# Changes to a minibinder against a lumazine-binding protein

The starting design was a helical minibinder of 90 residues, modelled against the lumazine-binding protein of Sandaracinus amylolyticus.

Target sequence: MDDHDTIRDLVETYFDGLFHGDTNRLRHTFHAGARLTGVVRGARSERGFDEYLAVVANRRSPESLGEARAMRITAVEIIGDVAVVRTRVAMLGFDYVDVLSLARHEGRWSIVHKLFTHVGS

Starting design: QSAYVIGGVVYSARLAGLSYDDAIEFKEKLKQAAQKLAEKGELSEENIVAAAIKLLKEVFGFTDEQIEEFKKQFAEMMKDDKLFEDLLEN

Predicted complex (target, then binder):
Amino acid sequence: MDDHDTIRDLVETYFDGLFHGDTNRLRHTFHAGARLTGVVRGARSERGFDEYLAVVANRRSPESLGEARAMRITAVEIIGDVAVVRTRVAMLGFDYVDVLSLARHEGRWSIVHKLFTHVGS
Amino acid sequence: QSAYVIGGVVYSARLAGLSYDDAIEFKEKLKQAAQKLAEKGELSEENIVAAAIKLLKEVFGFTDEQIEEFKKQFAEMMKDDKLFEDLLEN
């Protein structure tokens, strides 16, 4: 399986983690030391990965509210052992864009940073 | 700015009993109402919420009890900055 397919599969697992509120799936896609940065209402939000998992675990999942999964990859760029993936995610009343930074270390890809904002559409 | 308020309104309506399919239509109608408010220089959180209540009642058949639940959910979300911030983080 080439790196493009591996990265797409990883991001699809990330989407499933979001949709189901499944912290175990999210843990399999992120590096444990990952950070998340949001720009929300003109202010910067910043969290570590463990804090992010607590957020996911403590809110209603899109699945529990009867939503359809409305999540897609919009761009993938691979530069050697790093990659950038852009996504579009609609859930829980909001539309999001993720900019995911991925790295391969010791043969394994993982998300090392998530930069996000929400968009009007 | 208005996208943040609209998202929170839609989420609160879902918690108050609006179906997912109805929420798609509700969001679009609310965006159109917000656009018209902006064109008149009347865009504000208060006016968006008022438009939402009118739509929920007149188009989506919300009872007075469901309107009160919607108001409660939206107020709780806006009162707690951490809760609103957590909701906005995907």

The binder's first two helices lay against the target's Leu65 and nearby loops, with binder Tyr11 on target Leu65 and Leu92, and binder Tyr20 on target Glu67 and Ala68. Helix 5 set Leu87 and Leu88 against target Phe94, while the binder's tail reached target Tyr96, Asp98 and Lys114.

All structures and binding effects here were predicted, and experiments might show otherwise. Each round started from the baseline, the best design up to that point.

## Round 1: p.Tyr20Pro

With p.Tyr20Pro, predicted affinity fell. The tyrosine in helix 2 had rested on target Glu67 and Ala68, and the variant could not be placed reliably. Proline may have both removed that packing and disturbed the helix.

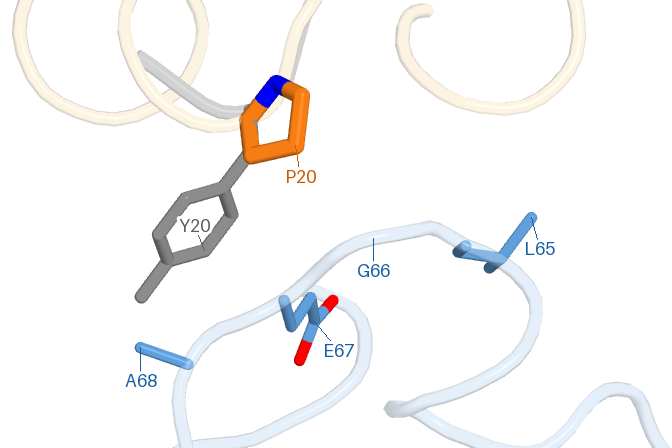
The p.Tyr20Pro site, with the old side chain gray, the new one orange, and target Leu65 through Ala68 blue. Throughout, dashed lines are the polar contacts of just the one model drawn; the discussion ignores those that don't recur across predictions.

## Round 2: p.Tyr20Arg and p.Lys82Asp

Pairing p.Tyr20Arg with p.Lys82Asp lowered predicted affinity. Binder Lys82 in helix 5 had sat near the similarly charged target Arg47, so aspartate might have eased repulsion. However, the Tyr20 ring was also gone, and no dependable pose emerged to clarify either effect.

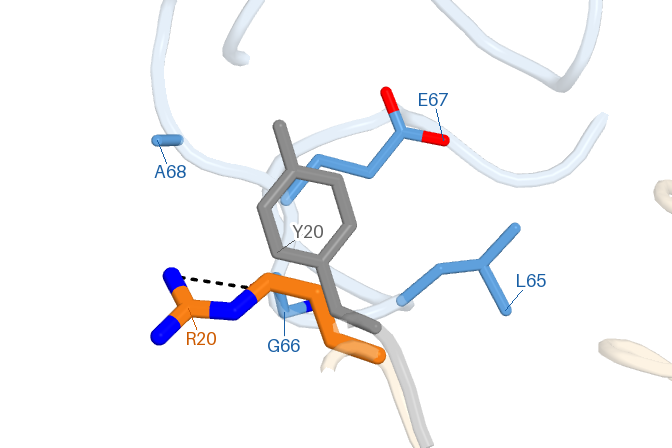
The p.Tyr20Arg change beside target Glu67 and Ala68.

## Round 3: p.Gly7Val and p.Tyr20Pro

Predicted affinity fell when p.Gly7Val accompanied p.Tyr20Pro. Binder Gly7 in helix 1 had only grazed target Leu92, Gly93 and Phe94. The new binding mode was uncertain, and the proline alone could have explained the loss.

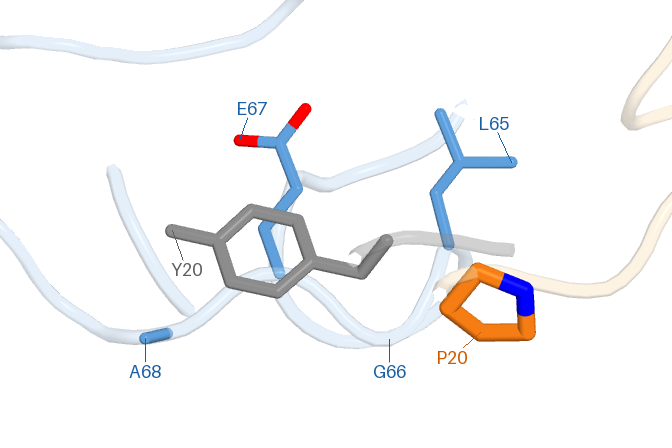
Target Leu65 through Ala68 around p.Tyr20Pro.

## Round 4: p.Tyr20Val

The change p.Tyr20Val reduced predicted affinity. No trustworthy pose resulted, but a short, branched side chain probably could not cover target Glu67 and Ala68 as the ring had.

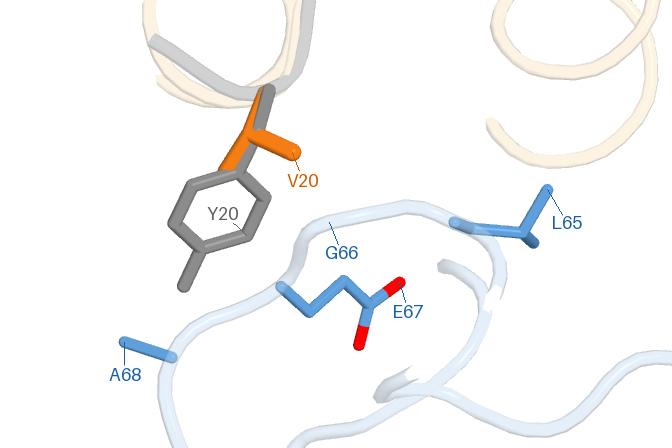
The p.Tyr20Val change near target Glu67 and Ala68.

## Round 5: p.Asn90Thr

With p.Asn90Thr, predicted affinity rose, and this design became the baseline. The binder's last residue kept its hydrogen bonds to target Tyr52, Asp98 and Lys114. As threonine, it added a backbone hydrogen bond to target Arg59 and a side-chain one to Lys114, while its packing shifted from target Tyr96 and Lys114 to Val89, Tyr96 and Asp98.

Threonine offers both a hydroxyl and a methyl group, which plausibly suited this partly polar, partly hydrophobic site. Binder Phe84 also gained contact with target Phe94.

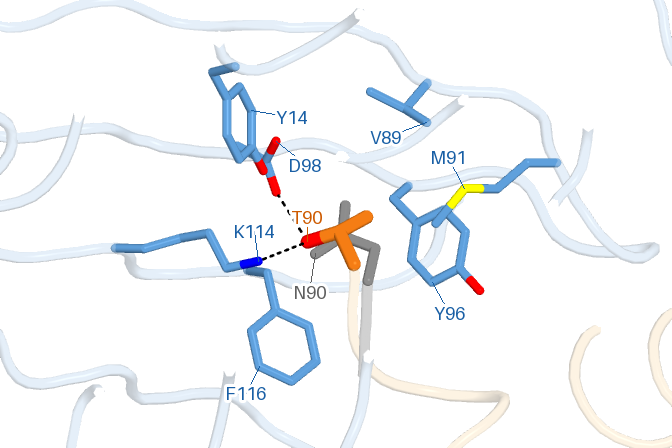
The p.Asn90Thr change among target Val89, Tyr96, Asp98 and Lys114.

## Round 6: p.Tyr20Met

Predicted affinity fell sharply with p.Tyr20Met. The complex could not be modelled with confidence, suggesting that a flexible hydrophobic chain was no substitute for tyrosine on target Glu67 and Ala68.

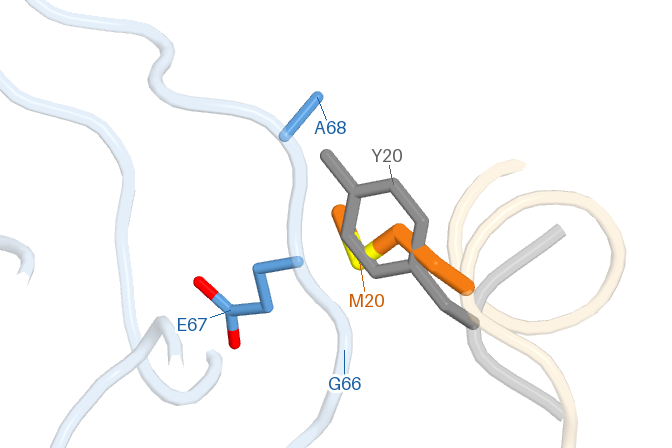
Target Gly66, Glu67 and Ala68 beside p.Tyr20Met.

## Round 7: p.Asp86Val

A fall in predicted affinity followed p.Asp86Val. The aspartate in helix 5 had formed a salt bridge with target Arg47, touched Val55 and made a backbone hydrogen bond to Arg59. Valine lay against Val55 and Arg59 but lost the polar interactions, which apparently mattered more.

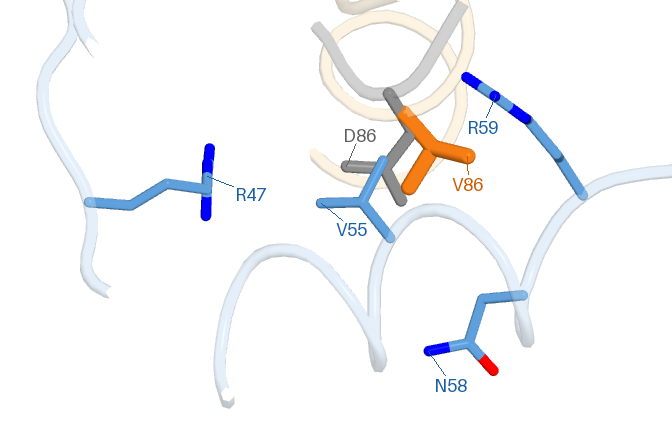
The p.Asp86Val change with target Arg47, Val55 and Arg59.

## Round 8: p.Tyr11Pro and p.Glu89Asp

Together, p.Tyr11Pro and p.Glu89Asp lowered predicted affinity greatly. Binder Tyr11 had leaned on target Leu92, and binder Glu89 had paired with target Arg47. Proline within helix 1 was a plausible culprit, but the pose was unreliable and the changes were not separated.

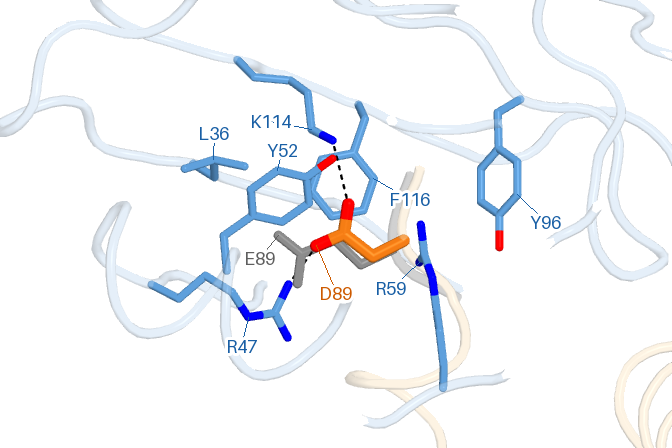
The p.Glu89Asp change near target Arg47, Tyr52 and Phe116.

## Round 9: p.Tyr20Leu and p.Thr90Asn

Predicted affinity dropped steeply with p.Tyr20Leu and p.Thr90Asn. The pair removed the ring from target Glu67 and Ala68 and undid the gain of round 5. No convincing pose remained, and both changes may have contributed.

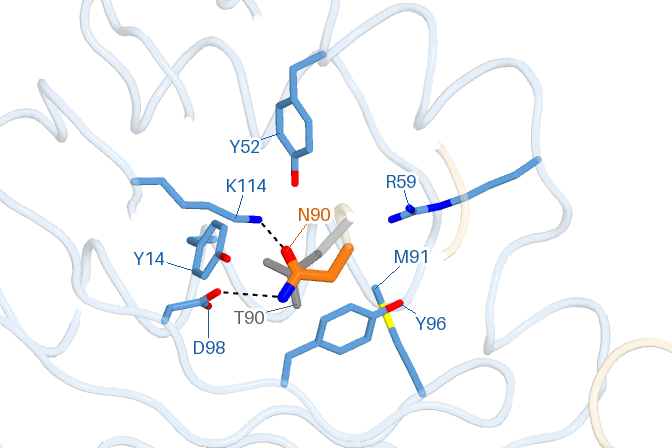
Target Tyr96, Asp98 and Lys114 around p.Thr90Asn.

## Round 10: p.Tyr11Asn and p.Asp86Ser

Combining p.Tyr11Asn with p.Asp86Ser brought a large fall in predicted affinity. These small polar residues supplied neither the ring that had met target Leu92 nor the charge that had met target Arg47. With the pose uncertain, either loss could have been responsible.

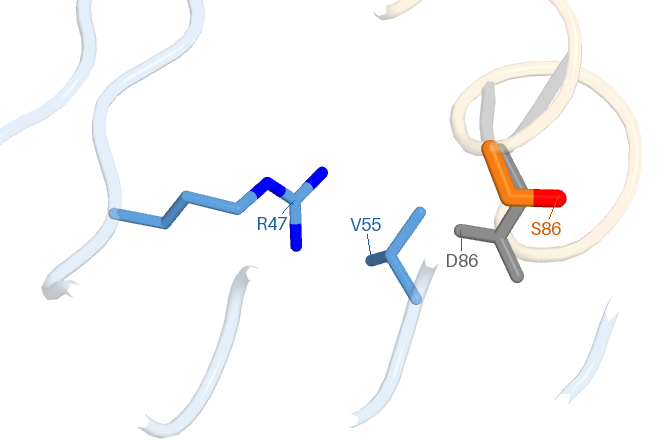
The p.Asp86Ser change beside target Arg47 and Val55.

## Round 11: p.Tyr11Gln

On its own, p.Tyr11Gln sent predicted affinity far below the baseline. The binder had no reliable placement, which suggested that tyrosine's broad contact with target Leu92 was important and that a polar amide could not replace it.

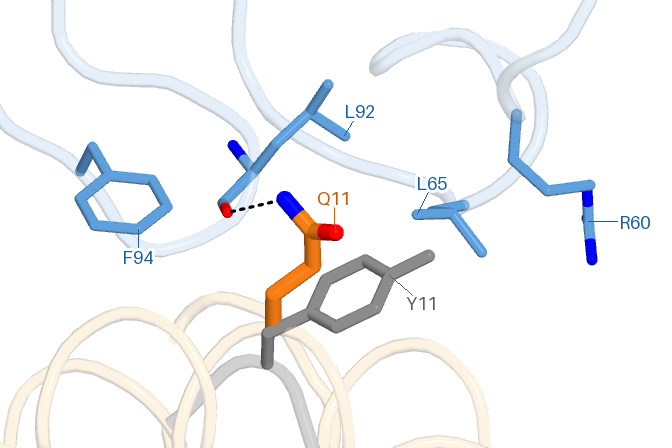
The p.Tyr11Gln change near target Leu65, Leu92 and Phe94.

## Round 12: p.Asp81Glu

Predicted affinity held about level with p.Asp81Glu, and the change was not kept. The aspartate in helix 5 had merely brushed target Arg41, and glutamate made no lasting contact, consistent with a peripheral position.

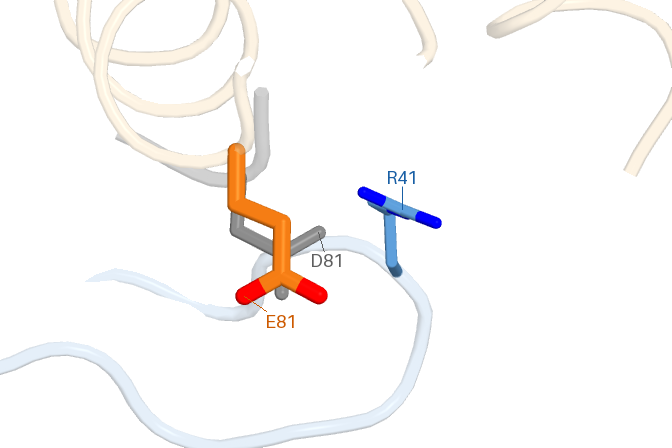
Target Arg41 near p.Asp81Glu.

## Round 13: p.Gly8Leu and p.Glu89Asp

Together, p.Gly8Leu and p.Glu89Asp raised predicted affinity, and both joined Thr90 in the baseline. Binder Leu8, like the glycine, only skimmed target Phe94, though leucine may have steadied helix 1. Binder Asp89 retained the salt bridge to target Arg47, the backbone hydrogen bond to Arg59 and contact with Phe116, but no longer packed against Arg47 or Tyr52.

Elsewhere, binder Tyr4 gained a hydrogen bond to target His118, binder Leu87 replaced Phe84 against target Phe94, and binder Thr90 lost its hydrogen bonds to target Lys114. Neither change could be credited alone for this mixed rearrangement or for the gain.

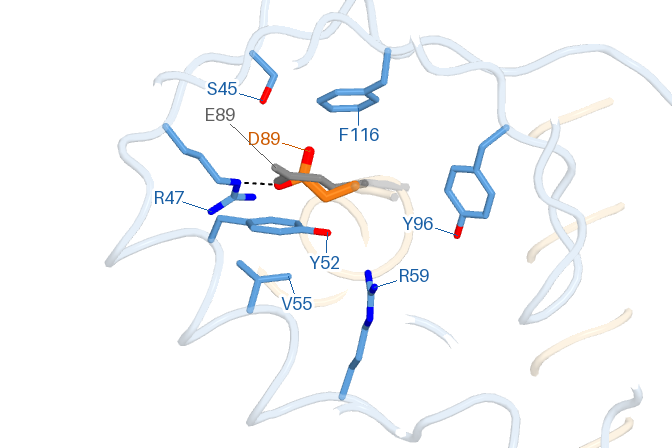
The p.Glu89Asp change among target Arg47, Arg59 and Phe116.

## Round 14: p.Leu88Pro

Predicted affinity fell heavily with p.Leu88Pro. The leucine had nestled against target Val40, Phe94 and His118, with a backbone hydrogen bond to His118. The variant lacked a credible pose, and proline probably disrupted both that packing and the end of helix 5.

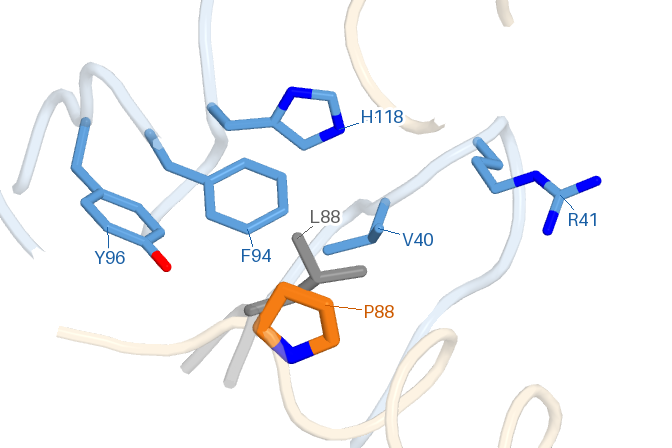
Target Val40, Phe94 and His118 around p.Leu88Pro.

## Round 15: p.Leu8Tyr

Introducing p.Leu8Tyr lowered predicted affinity. The larger ring did reach target Phe94, and binder Leu87 gained a backbone hydrogen bond to target His118. However, binder Tyr4 lost its hold on His118 and its hydrogen bond to the target's Arg41 backbone, a cost that seemingly outweighed the gains.

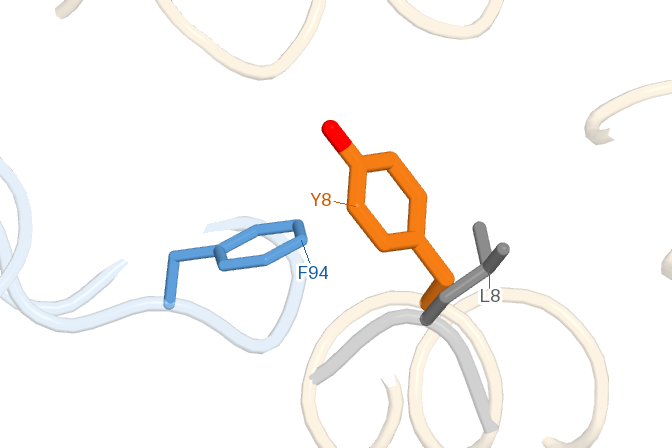
The p.Leu8Tyr change beside target Phe94.

## Round 16: p.Tyr20Asn and p.Asp89Glu

With p.Tyr20Asn and p.Asp89Glu, predicted affinity fell markedly. The pose was unresolved. Glutamate had paired with target Arg47 in earlier baselines, so losing the binder's Tyr20 ring seemed the likelier main cause, though this was not isolated.

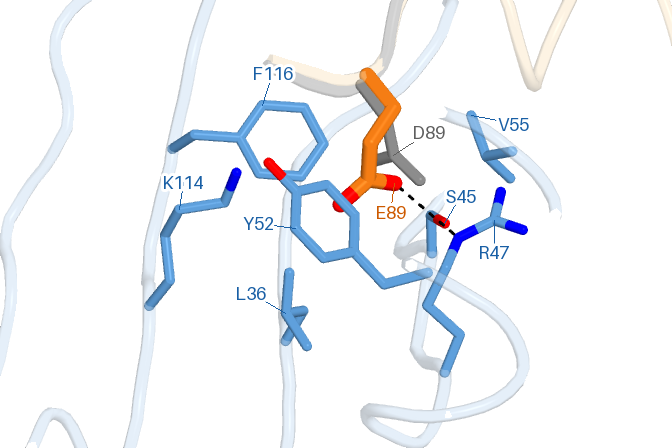
The p.Asp89Glu change near target Arg47, Lys114 and Phe116.

## Round 17: p.Asp86Phe

A steep fall in predicted affinity came with p.Asp86Phe. The ring touched target Val55 and Asn58 but could not form the salt bridge to Arg47. Binder Tyr4 also lost its hydrogen bonds to target Arg41 and His118, and new contacts from binder Leu8 and Thr90 did not compensate. As with valine, packing appeared a poor exchange for charge.

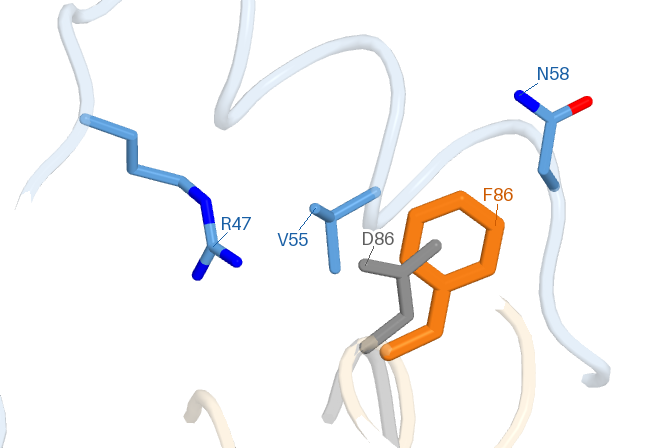
Target Arg47, Val55 and Asn58 around p.Asp86Phe.

## Round 18: p.Leu87Phe

Predicted affinity declined with p.Leu87Phe. Phenylalanine still met target Leu92 and Phe94, but the backbone hydrogen bond to target Tyr96 disappeared, as did that between binder Asp86 and target Arg59. Although binder Leu8 gained packing against Phe94, the bulkier ring may have nudged helix 5 out of position.

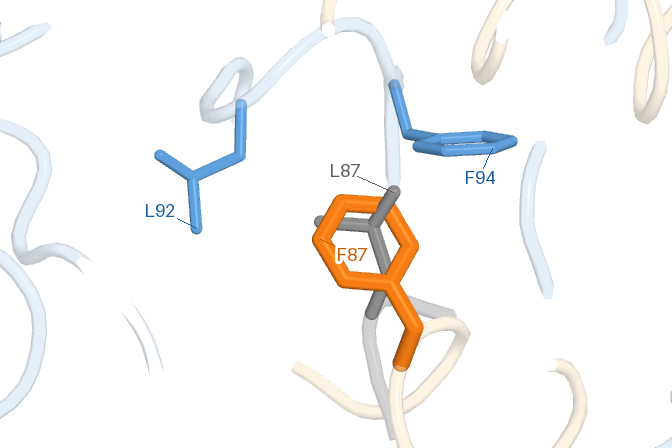
The p.Leu87Phe change against target Leu92 and Phe94.

## Round 19: p.Arg14Gln

Predicted affinity rose sharply with p.Arg14Gln, which entered the baseline. The arginine in helix 1 had lain on target Leu65, hydrogen-bonded to its backbone and formed a salt bridge with target Glu67. Glutamine simply hydrogen-bonded to Glu67. A shorter, neutral side chain may have fitted more easily, but the contacts did not explain so large a gain.

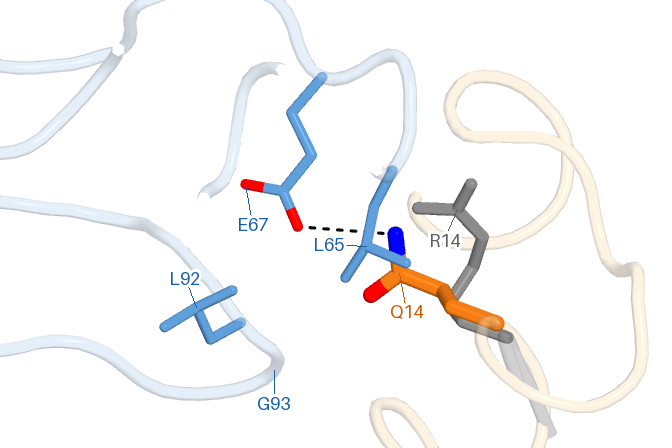
The p.Arg14Gln change near target Leu65 and Glu67.

## The design with p.Gly8Leu, p.Arg14Gln, p.Glu89Asp and p.Asn90Thr

The best design carried these four changes. Its interface was modelled confidently, and its predicted affinity was far above that of the start.

Final design: QSAYVIGLVVYSAQLAGLSYDDAIEFKEKLKQAAQKLAEKGELSEENIVAAAIKLLKEVFGFTDEQIEEFKKQFAEMMKDDKLFEDLLDT

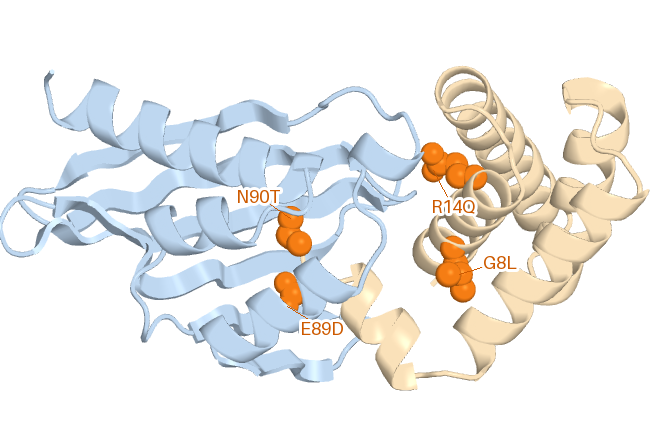
The final complex, with the target pale blue, the binder pale orange and the changed side chains as orange spheres.

## What this target wants from a binder

The predictions favored tyrosines at binder positions 11 and 20, covering target Leu65 and Leu92 and the loop from Gly66 to Ala68, respectively. Every design that replaced either fared worse. In helix 1, they also preferred glutamine to arginine at position 14, facing target Glu67, and appeared to favor keeping Tyr4 against target Arg41 and His118.

At the binder's other end, they favored Asp86 paired with target Arg47, leucines at 87 and 88 around target Phe94, and a terminal threonine beside target Val89, Tyr96 and Asp98. Binder Asp89 formed salt bridges with target Arg47 and Lys114 in the final model, although it improved the prediction only in company with Leu8.

The predictions disfavored proline at the helical contact positions tried, uncharged residues at position 86, and aromatic rings in place of leucine at 8 or 87. Extra packing did not appear to pay when it came with the loss of the salt bridge at position 86 or the hydrogen bonds of Tyr4.